# Side-chain preferences of a nanobody against an Acidobacteriota protein tyrosine phosphatase

This site poses a problem of mixed chemistry: acidic and basic side chains lie side by side, interspersed with prolines and loop backbone, so a binder must cover nonpolar surface while accommodating charges of both signs. The target is a protein tyrosine phosphatase from an Acidobacteriota bacterium, and the binder is a nanobody (VHH). All structures and binding effects described here come from computation, not from measurement.

Target sequence: MEDPAREHILFVCTANVDRSRTAEDLYRDDPRFEVRSAGTAPFAKNPLTRELLQWADRVFVMCEKEDRHHTLIKLRFPDTDRPVVDLDVEDRWPRGDPELVRRVLRSLRPYLGAPRQKGDRRH

Starting nanobody: QVQLVESGGGLVQAGGSLRLSCAASGFSISIYLMYWYRQAPGKEREWVAAINYNGDRTEYADSVKGRFTISRDNAKNTVYLQMNSLKPEDTAVYYCYVNYDDEYWGQGTQVTVSA

This is the structural model for those sequences.
């Protein structure tokens, strides 16, 4: 029995240390998605590339208002038309902080639902 | 409310072709991965094909690769499945599926392929 194609999800923040890594951690084992994360800064732990954007089916940026994440994507990759959703999660907490987890999950729930474990099925 | 409605099924002889449509309402498909599944009598529902938001990534189950083509028209909010070189083993109810804010299934359209 062949598994269905997984949706490719890319999470983007500035440095790719805290916010986008937390989002990736939360959904890493979800069988619905293949997840990656990147940062808009050239010094990011995993810098955003055209290849990553082309791999993604949907892109979630952490904060356009303060960090201009979507604007920076369009400036660097103006010919890219990947769907981009702004989560409006500010850069205030370290990776895995309970407050960051709660905010990331709240913002993602209307788009991805709650994280599921490998092997989980729709109830 | 979100609704998916499949159409285009019917009876066709082996070697023939059919084109299925899935019309979506209550949301825009324009940014979502869309899927076709099928269920033959007495069998589990199985994945057939998937297409991303603009169609630049398509994937197929091995059993249909090279014969079926998934496509979409976001302006019409519709997904298609072109089925060529049909075999009796393709006989099934075909379902459109999306994981939008929840999982949604269409009612299905029957495809019957006679020898």
């Amino acid at each position: 029995m062949e598994d269905p194609a997984r949706e490719h999800i890319l999470f983007v923040c500035t440095a790719n240390v805290d916010r986008s890594r937390t989002a990736e951690d939360l959904y890493r084992d979800d069988p619905r998605f293949e997840v990656r994360s990147a940062g808009t800064a050239p010094f990011a732990k995993n810098p955003l590339t055209r290849e990553l954007l082309q791999w993604a089916d949907r892109v979630f940026v952490m904060c356009e208002k303060e960090d201009r994440h979507h604007t920076l994507i369009k400036l660097r990759f103006p010919d890219t038309d990947r769907p981009v959703v702004d989560l409006d999660v500010e850069d205030r907490w370290p990776r895995g902080d309970p407050e960051l987890v709660r905010r990331v999950l709240r913002s993602l729930r209307p788009y991805l639902g709650a994280p599921r474990q490998k092997g989980d099925r729709r109830h | 409310q979100v609704q998916l409605v499949e159409s285009g099924g019917g009876l066709v002889q082996a070697g023939g072709s059919l084109r299925l449509s899935c019309a979506a309402s209550g949301f825009s498909i324009s940014i979502y991965l869309m899927y076709w599944y099928r269920q033959a009598p007495g069998k589990e529902r199985e994945w057939v094909a998937a297409i991303n938001y603009n169609g630049d990534r398509t994937e197929y189950a091995d059993s249909v690769k090279g014969r079926f083509t998934i496509s979409r028209d976001n302006a019409k909010n519709t997904v298609y499945l072109q089925m060529n070189s049909l075999k009796p083993e393709d006989t099934a109810v075909y379902y459109c599926y999306v994981n939008y804010d929840d999982e949604y299934w269409g009612q299905g359209t029957q495809v019957t392929v006679s020898a």

Residues are numbered sequentially along each chain, not by an antibody convention. Substitutions are always in the binder, and each variant is compared with the parent sequence, meaning the best design up to that point.

## CDR3 and the CDR2 face

N99→D alters a CDR3 residue that only grazes target R32 and F33. The variant is probably a worse binder than the parent sequence. It cannot be placed reliably on the target, so no contacts explain why a carboxylate near an arginine fails to help.

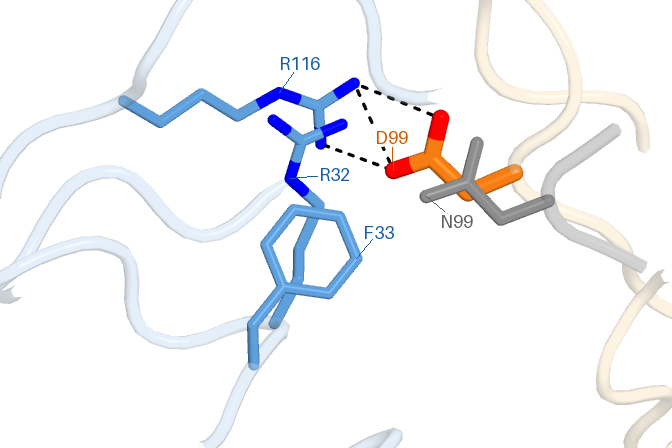
N99→D near target R32, F33 and R116, with the old side chain gray, the new one orange and target residues blue. Only one of the repeated predictions is pictured each time, with dashes for its possible hydrogen bonds; some don't hold up in repeat predictions, and the text doesn't count them.

Y53→D replaces a CDR2 tyrosine that lies against target D81, R82 and P83 and hydrogen-bonds to the first two, backbone included. In predicted binding, the parent sequence has a large advantage. No dependable bound structure emerges; aspartate presumably offers too little surface and may be repelled by target D81.

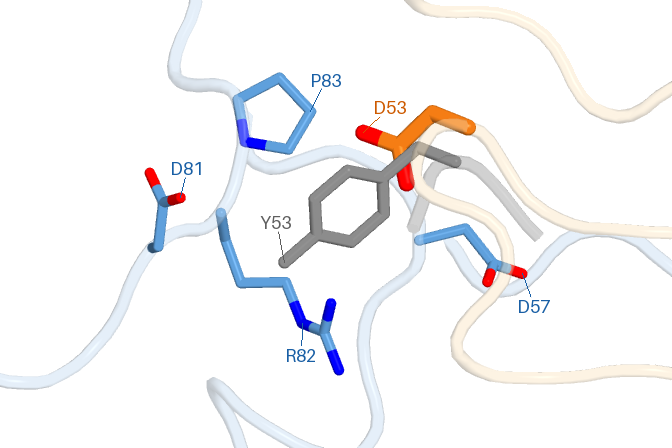
Y53→D with target D57, D81, R82 and P83.

E59→K reverses the charge of a CDR2 residue resting on target A5. What it produces is much weaker predicted binding. The binding geometry becomes uncertain, and although the charge reversal may be responsible, the one packing contact does not account for so large an effect.

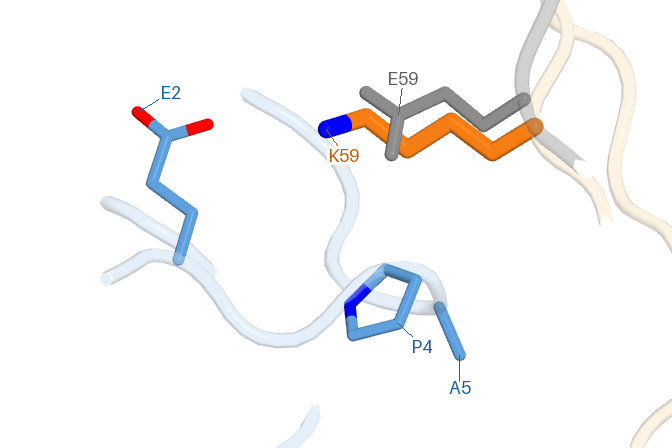
E59→K with target E2, P4 and A5.

Y53→R puts a long, basic side chain in place of the ring that covers target D81, R82 and P83. This variant is predicted to lose much of its affinity, and it too lacks a well-defined bound position. With both charges faring badly, the patch seems to need a neutral surface more than an ionic partner.

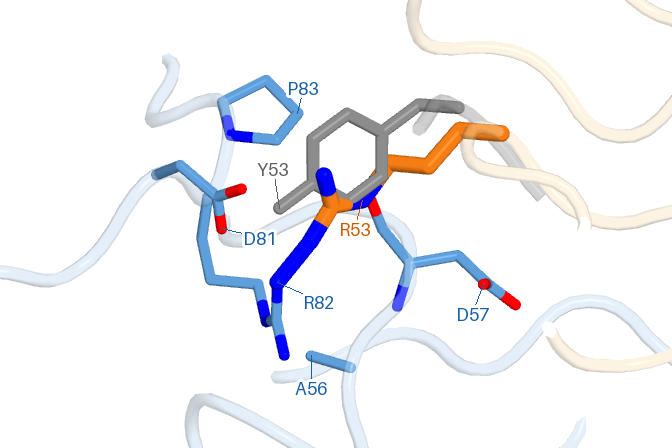
Y53→R with target A56, D57, D81, R82 and P83.

Y53→F removes only the hydroxyl from the tyrosine that bonds to target D81 and R82. The result is probably a better binder, and it becomes the parent sequence. F53 still covers target D81, R82 and P83 but makes no hydrogen bonds. Binder N54 now bonds to target D81, while binder E103 loses its salt bridge to target R122. The ring therefore appears to be the useful part, with a neighbor able to supply the polar contact.

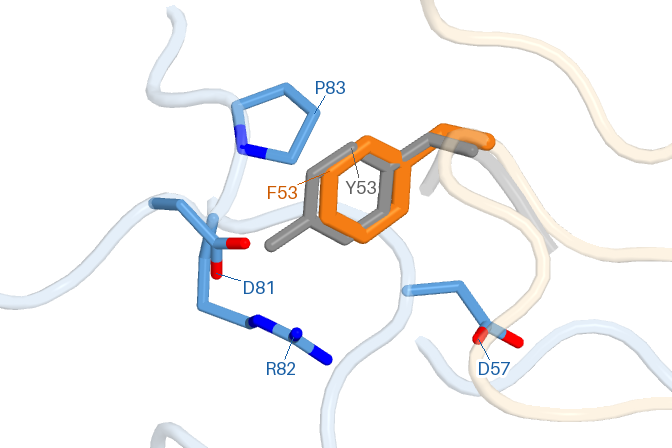
Y53→F with target D57, D81, R82 and P83.

## The target's N-terminal segment and the surface around its D57

Y35→L changes a CDR1 residue that sits on target P4 and hydrogen-bonds to the backbone of target A5. Against the parent sequence, the predicted advantage goes to the variant, which is carried forward. L35 only brushes those two residues, and binder W47 leaves target D3, but binder N99 gains packing and a hydrogen bond with target R32. The smaller side chain may let the nanobody settle differently, since its own contacts do not explain the gain.

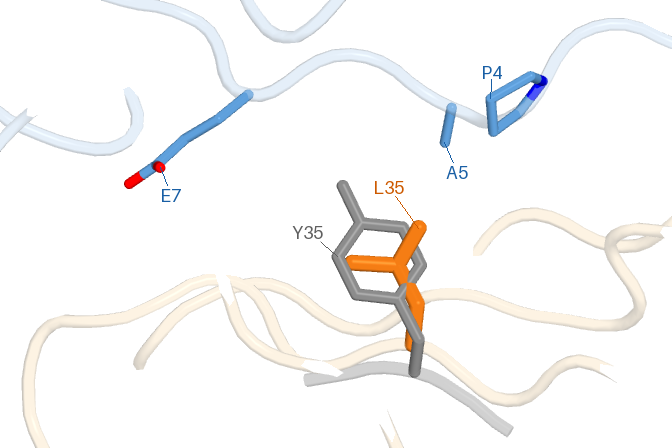
Y35→L with target P4, A5 and E7.

F53→L exchanges the ring, which now contacts target D57 as well as D81, R82 and P83, for a branched aliphatic group. What follows is far weaker predicted binding. L53 reaches only target D57 and P83, and packing is lost between binder I31 and target R58 and between binder N52 and target D57. Hydrophobicity alone seems insufficient: of the residues tried here, only the aromatic ones suit the patch, probably because they are broad and flat.

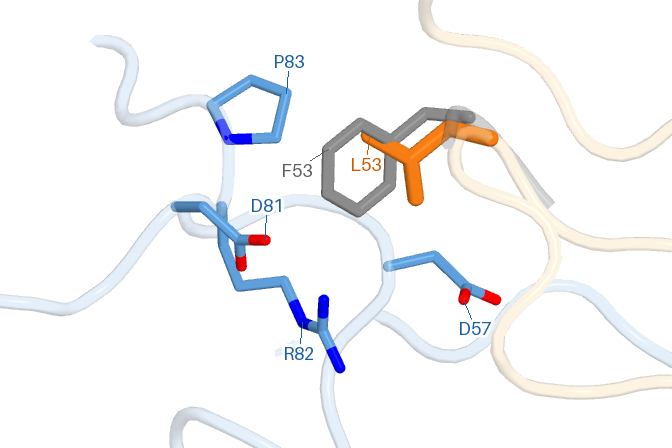
F53→L with target D57, D81, R82 and P83.

R57→T shortens a CDR2 arginine that forms a salt bridge with target D57, hydrogen-bonds to the backbone of target R6 and leans on target H8. The variant is expected to lose affinity sharply. No reliable complex is obtained, plausibly because threonine has neither the reach nor the charge for these contacts.

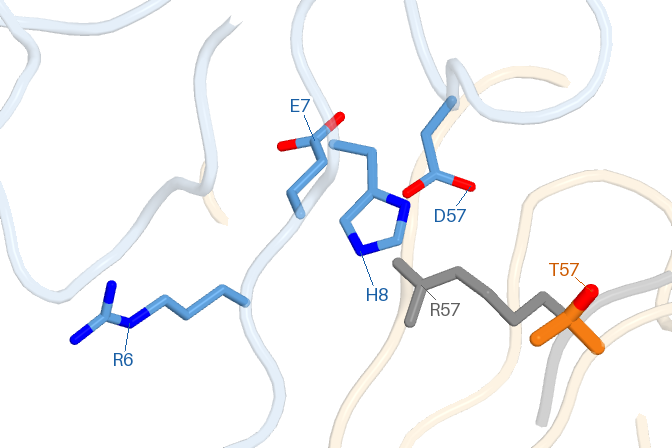
R57→T with target R6, E7, H8 and D57.

R57→K keeps a positive charge at the position that bridges target R6, H8 and D57. It is probably a much worse binder, again without a settled binding geometry. Charge alone appears inadequate, perhaps because lysine's single amine cannot engage a carboxylate and a backbone group together as the planar guanidinium does.

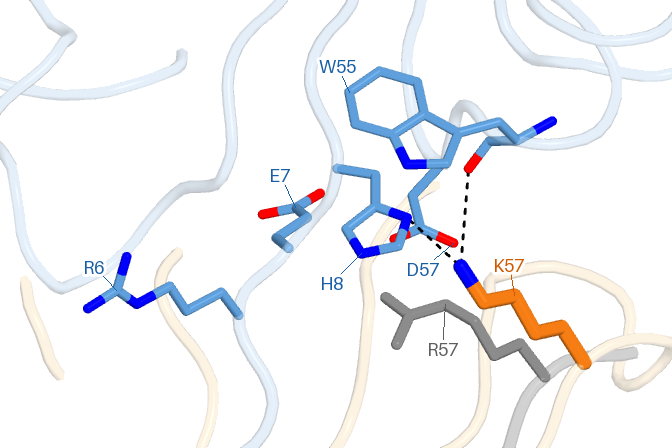
R57→K with target R6, E7, H8, W55 and D57.

R57→Y offers the same three target residues a ring and a hydroxyl in place of the arginine. The parent sequence is far ahead in predicted binding. This variant also has no trustworthy placement. Together, the three replacements suggest that arginine's length, charge and multiple hydrogen-bond donors are needed in combination.

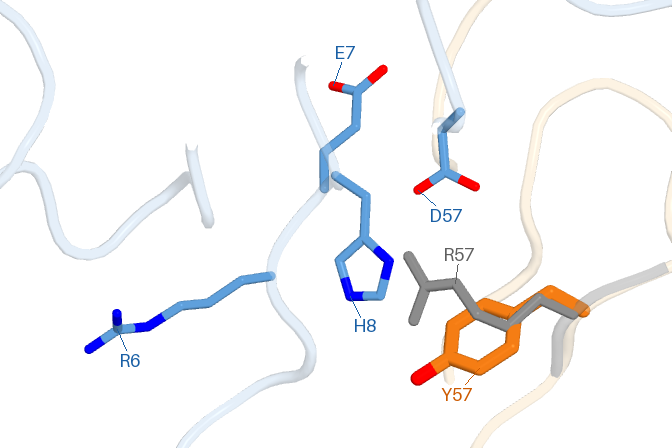
R57→Y laid onto the earlier design's pose, with target R6, E7, H8 and D57.

## The CDR3 rim and CDR1

Y97→F removes the hydroxyl from a CDR3 residue in marginal contact with target R32. What this produces is tighter predicted binding, and the variant becomes the parent sequence. F97 has no persistent contact with the target, and binder N99 loses its hydrogen bond to target R32. The contacts leave the improvement unexplained.

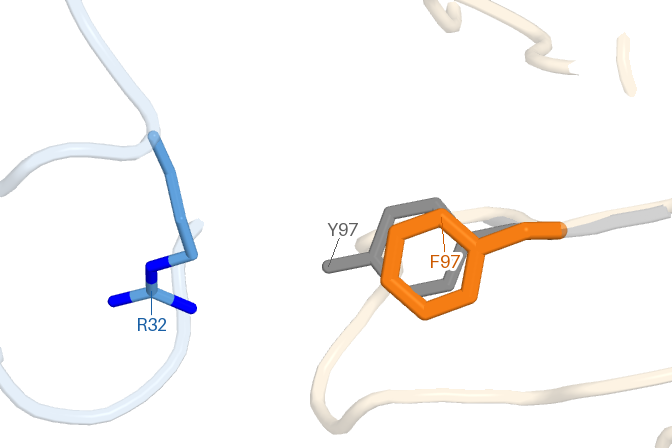
Y97→F with target R32.

L33→Y enlarges a CDR1 residue that rests against target E7. The variant is predicted to keep about the same affinity, and the parent sequence is retained. Y33 spreads over target A5, R6 and E7 and hydrogen-bonds to the A5 backbone, while binder F53 loses contact with target D57. The local gain may be offset by the loss in CDR2.

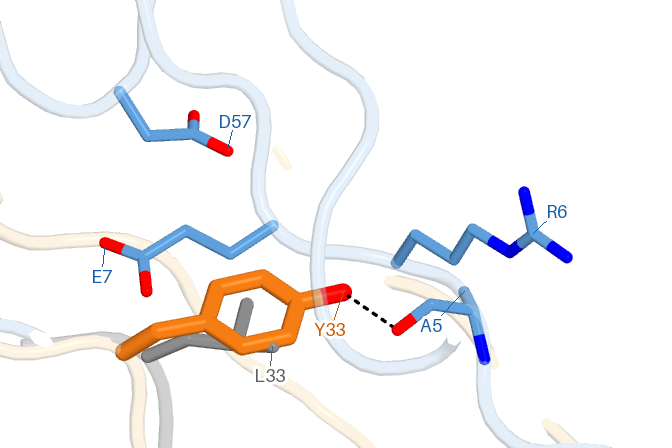
L33→Y with target A5, R6, E7 and D57.

Y100→K replaces a CDR3 tyrosine that skims target P110, Y111, L112 and G113. This is probably a better binder, and it is adopted as the parent sequence. K100 makes a backbone-to-backbone hydrogen bond with target G113, and binder I31 gains packing on target Y111, although binder E44 comes off target M1. Because the new bond does not involve the lysine amine, the benefit may come from a closer fit of the loop once the ring is gone.

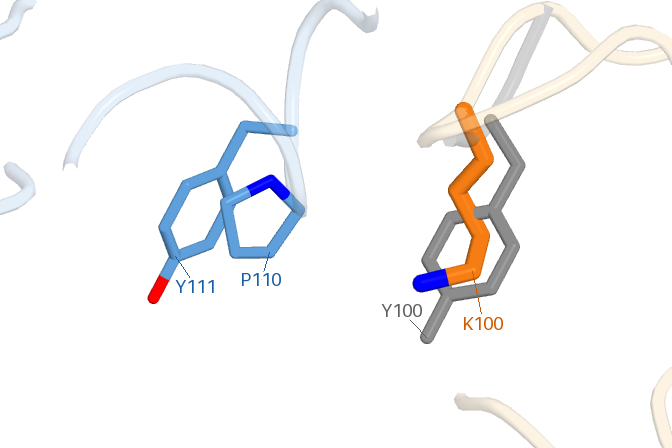
Y100→K with target P110 and Y111.

L33→K introduces a positive charge where leucine contacts target E7. In predicted binding, the comparison strongly favors the parent sequence. K33 touches target E7 without forming a salt bridge and instead hydrogen-bonds to the backbone of target P4. The nanobody shifts: its L35 gains packing on target P4 and A5, and its K100 bonds to the target P110 backbone, but its I31, E46 and W47 lose target R58, M1 and A5, respectively. Since tyrosine is tolerated, the likely difficulty is a charge with no ionic partner, more than side-chain size.

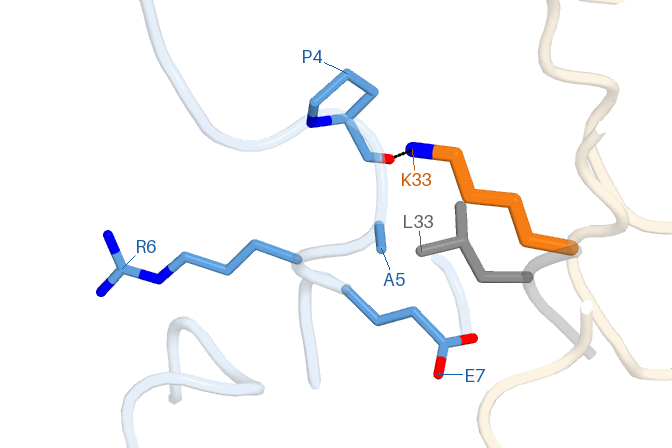
L33→K with target P4, A5, R6 and E7.

I31→L moves the branch point of a CDR1 side chain that packs against target R58, P83 and Y111. What results is weaker predicted binding. L31 hydrogen-bonds to target R58 through its backbone, but of the three packing partners it keeps only P83. The β-branched shape of isoleucine probably fills this space better.

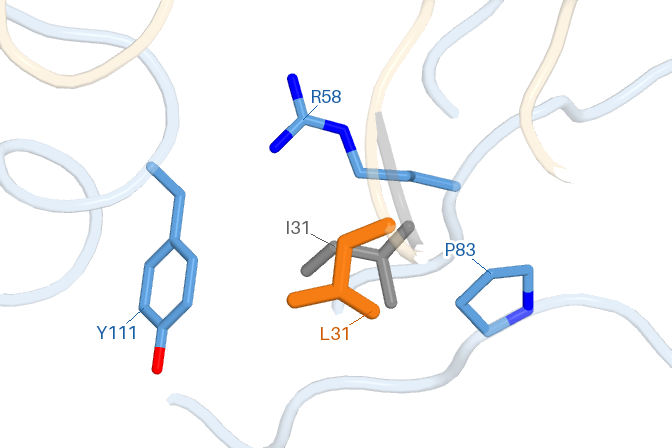
I31→L with target R58, P83 and Y111.

## CDR2 beside target D81 and R82

D56→N neutralizes a CDR2 aspartate that forms a salt bridge with target R82 while lying close to the like charge of target D81. The variant is predicted to suffer a large loss of affinity. N56 makes only glancing contact with target R82, so the salt bridge appears to be worth much more than any relief of repulsion.

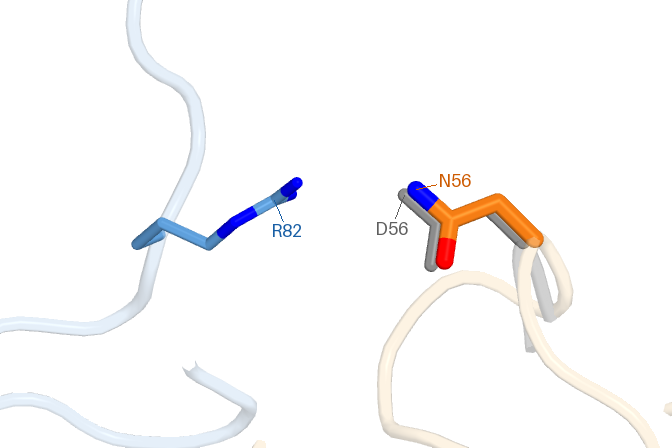
D56→N with target R82.

## What the target asks of a binder

The best design overall carries Y35→L/Y53→F/Y97→F/Y100→K. It is predicted to bind far better than the starting nanobody, with a confidently modelled interface.

Final nanobody: QVQLVESGGGLVQAGGSLRLSCAASGFSISIYLMLWYRQAPGKEREWVAAINFNGDRTEYADSVKGRFTISRDNAKNTVYLQMNSLKPEDTAVYYCFVNKDDEYWGQGTQVTVSA

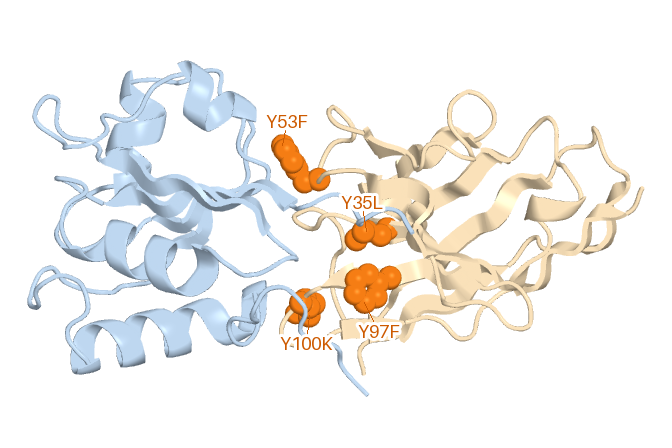
The final complex, with the target pale blue, the binder pale orange and side chains that differ from the start as orange spheres.

The predictions favor an interface built around binder CDR2. Position 53 needs an aromatic ring, preferably phenylalanine, over target D81, R82 and P83. Position 56 needs an acid to pair with target R82, and position 57 an arginine to link target D57, H8 and the R6 backbone. Glutamate is strongly preferred to lysine at binder position 59.

In binder CDR1, the predictions favor isoleucine at 31, against target R58, P83 and Y111, and an uncharged leucine or tyrosine at 33, against target E7. At the lightly engaged binder positions 97 and 100, and at 35, phenylalanine, lysine and leucine, respectively, do better than tyrosine, apparently for indirect reasons. Binder E46, W47 and D62 cover the target's N-terminus and binder E103 pairs with target R116, but these positions are untested.

The changes to avoid are losing the ring at 53, removing the charge at 56, exchanging the arginine at 57 even for lysine, and adding a charge merely because an opposite one lies nearby on the target, as the variants at binder positions 33, 53 and 99 illustrate.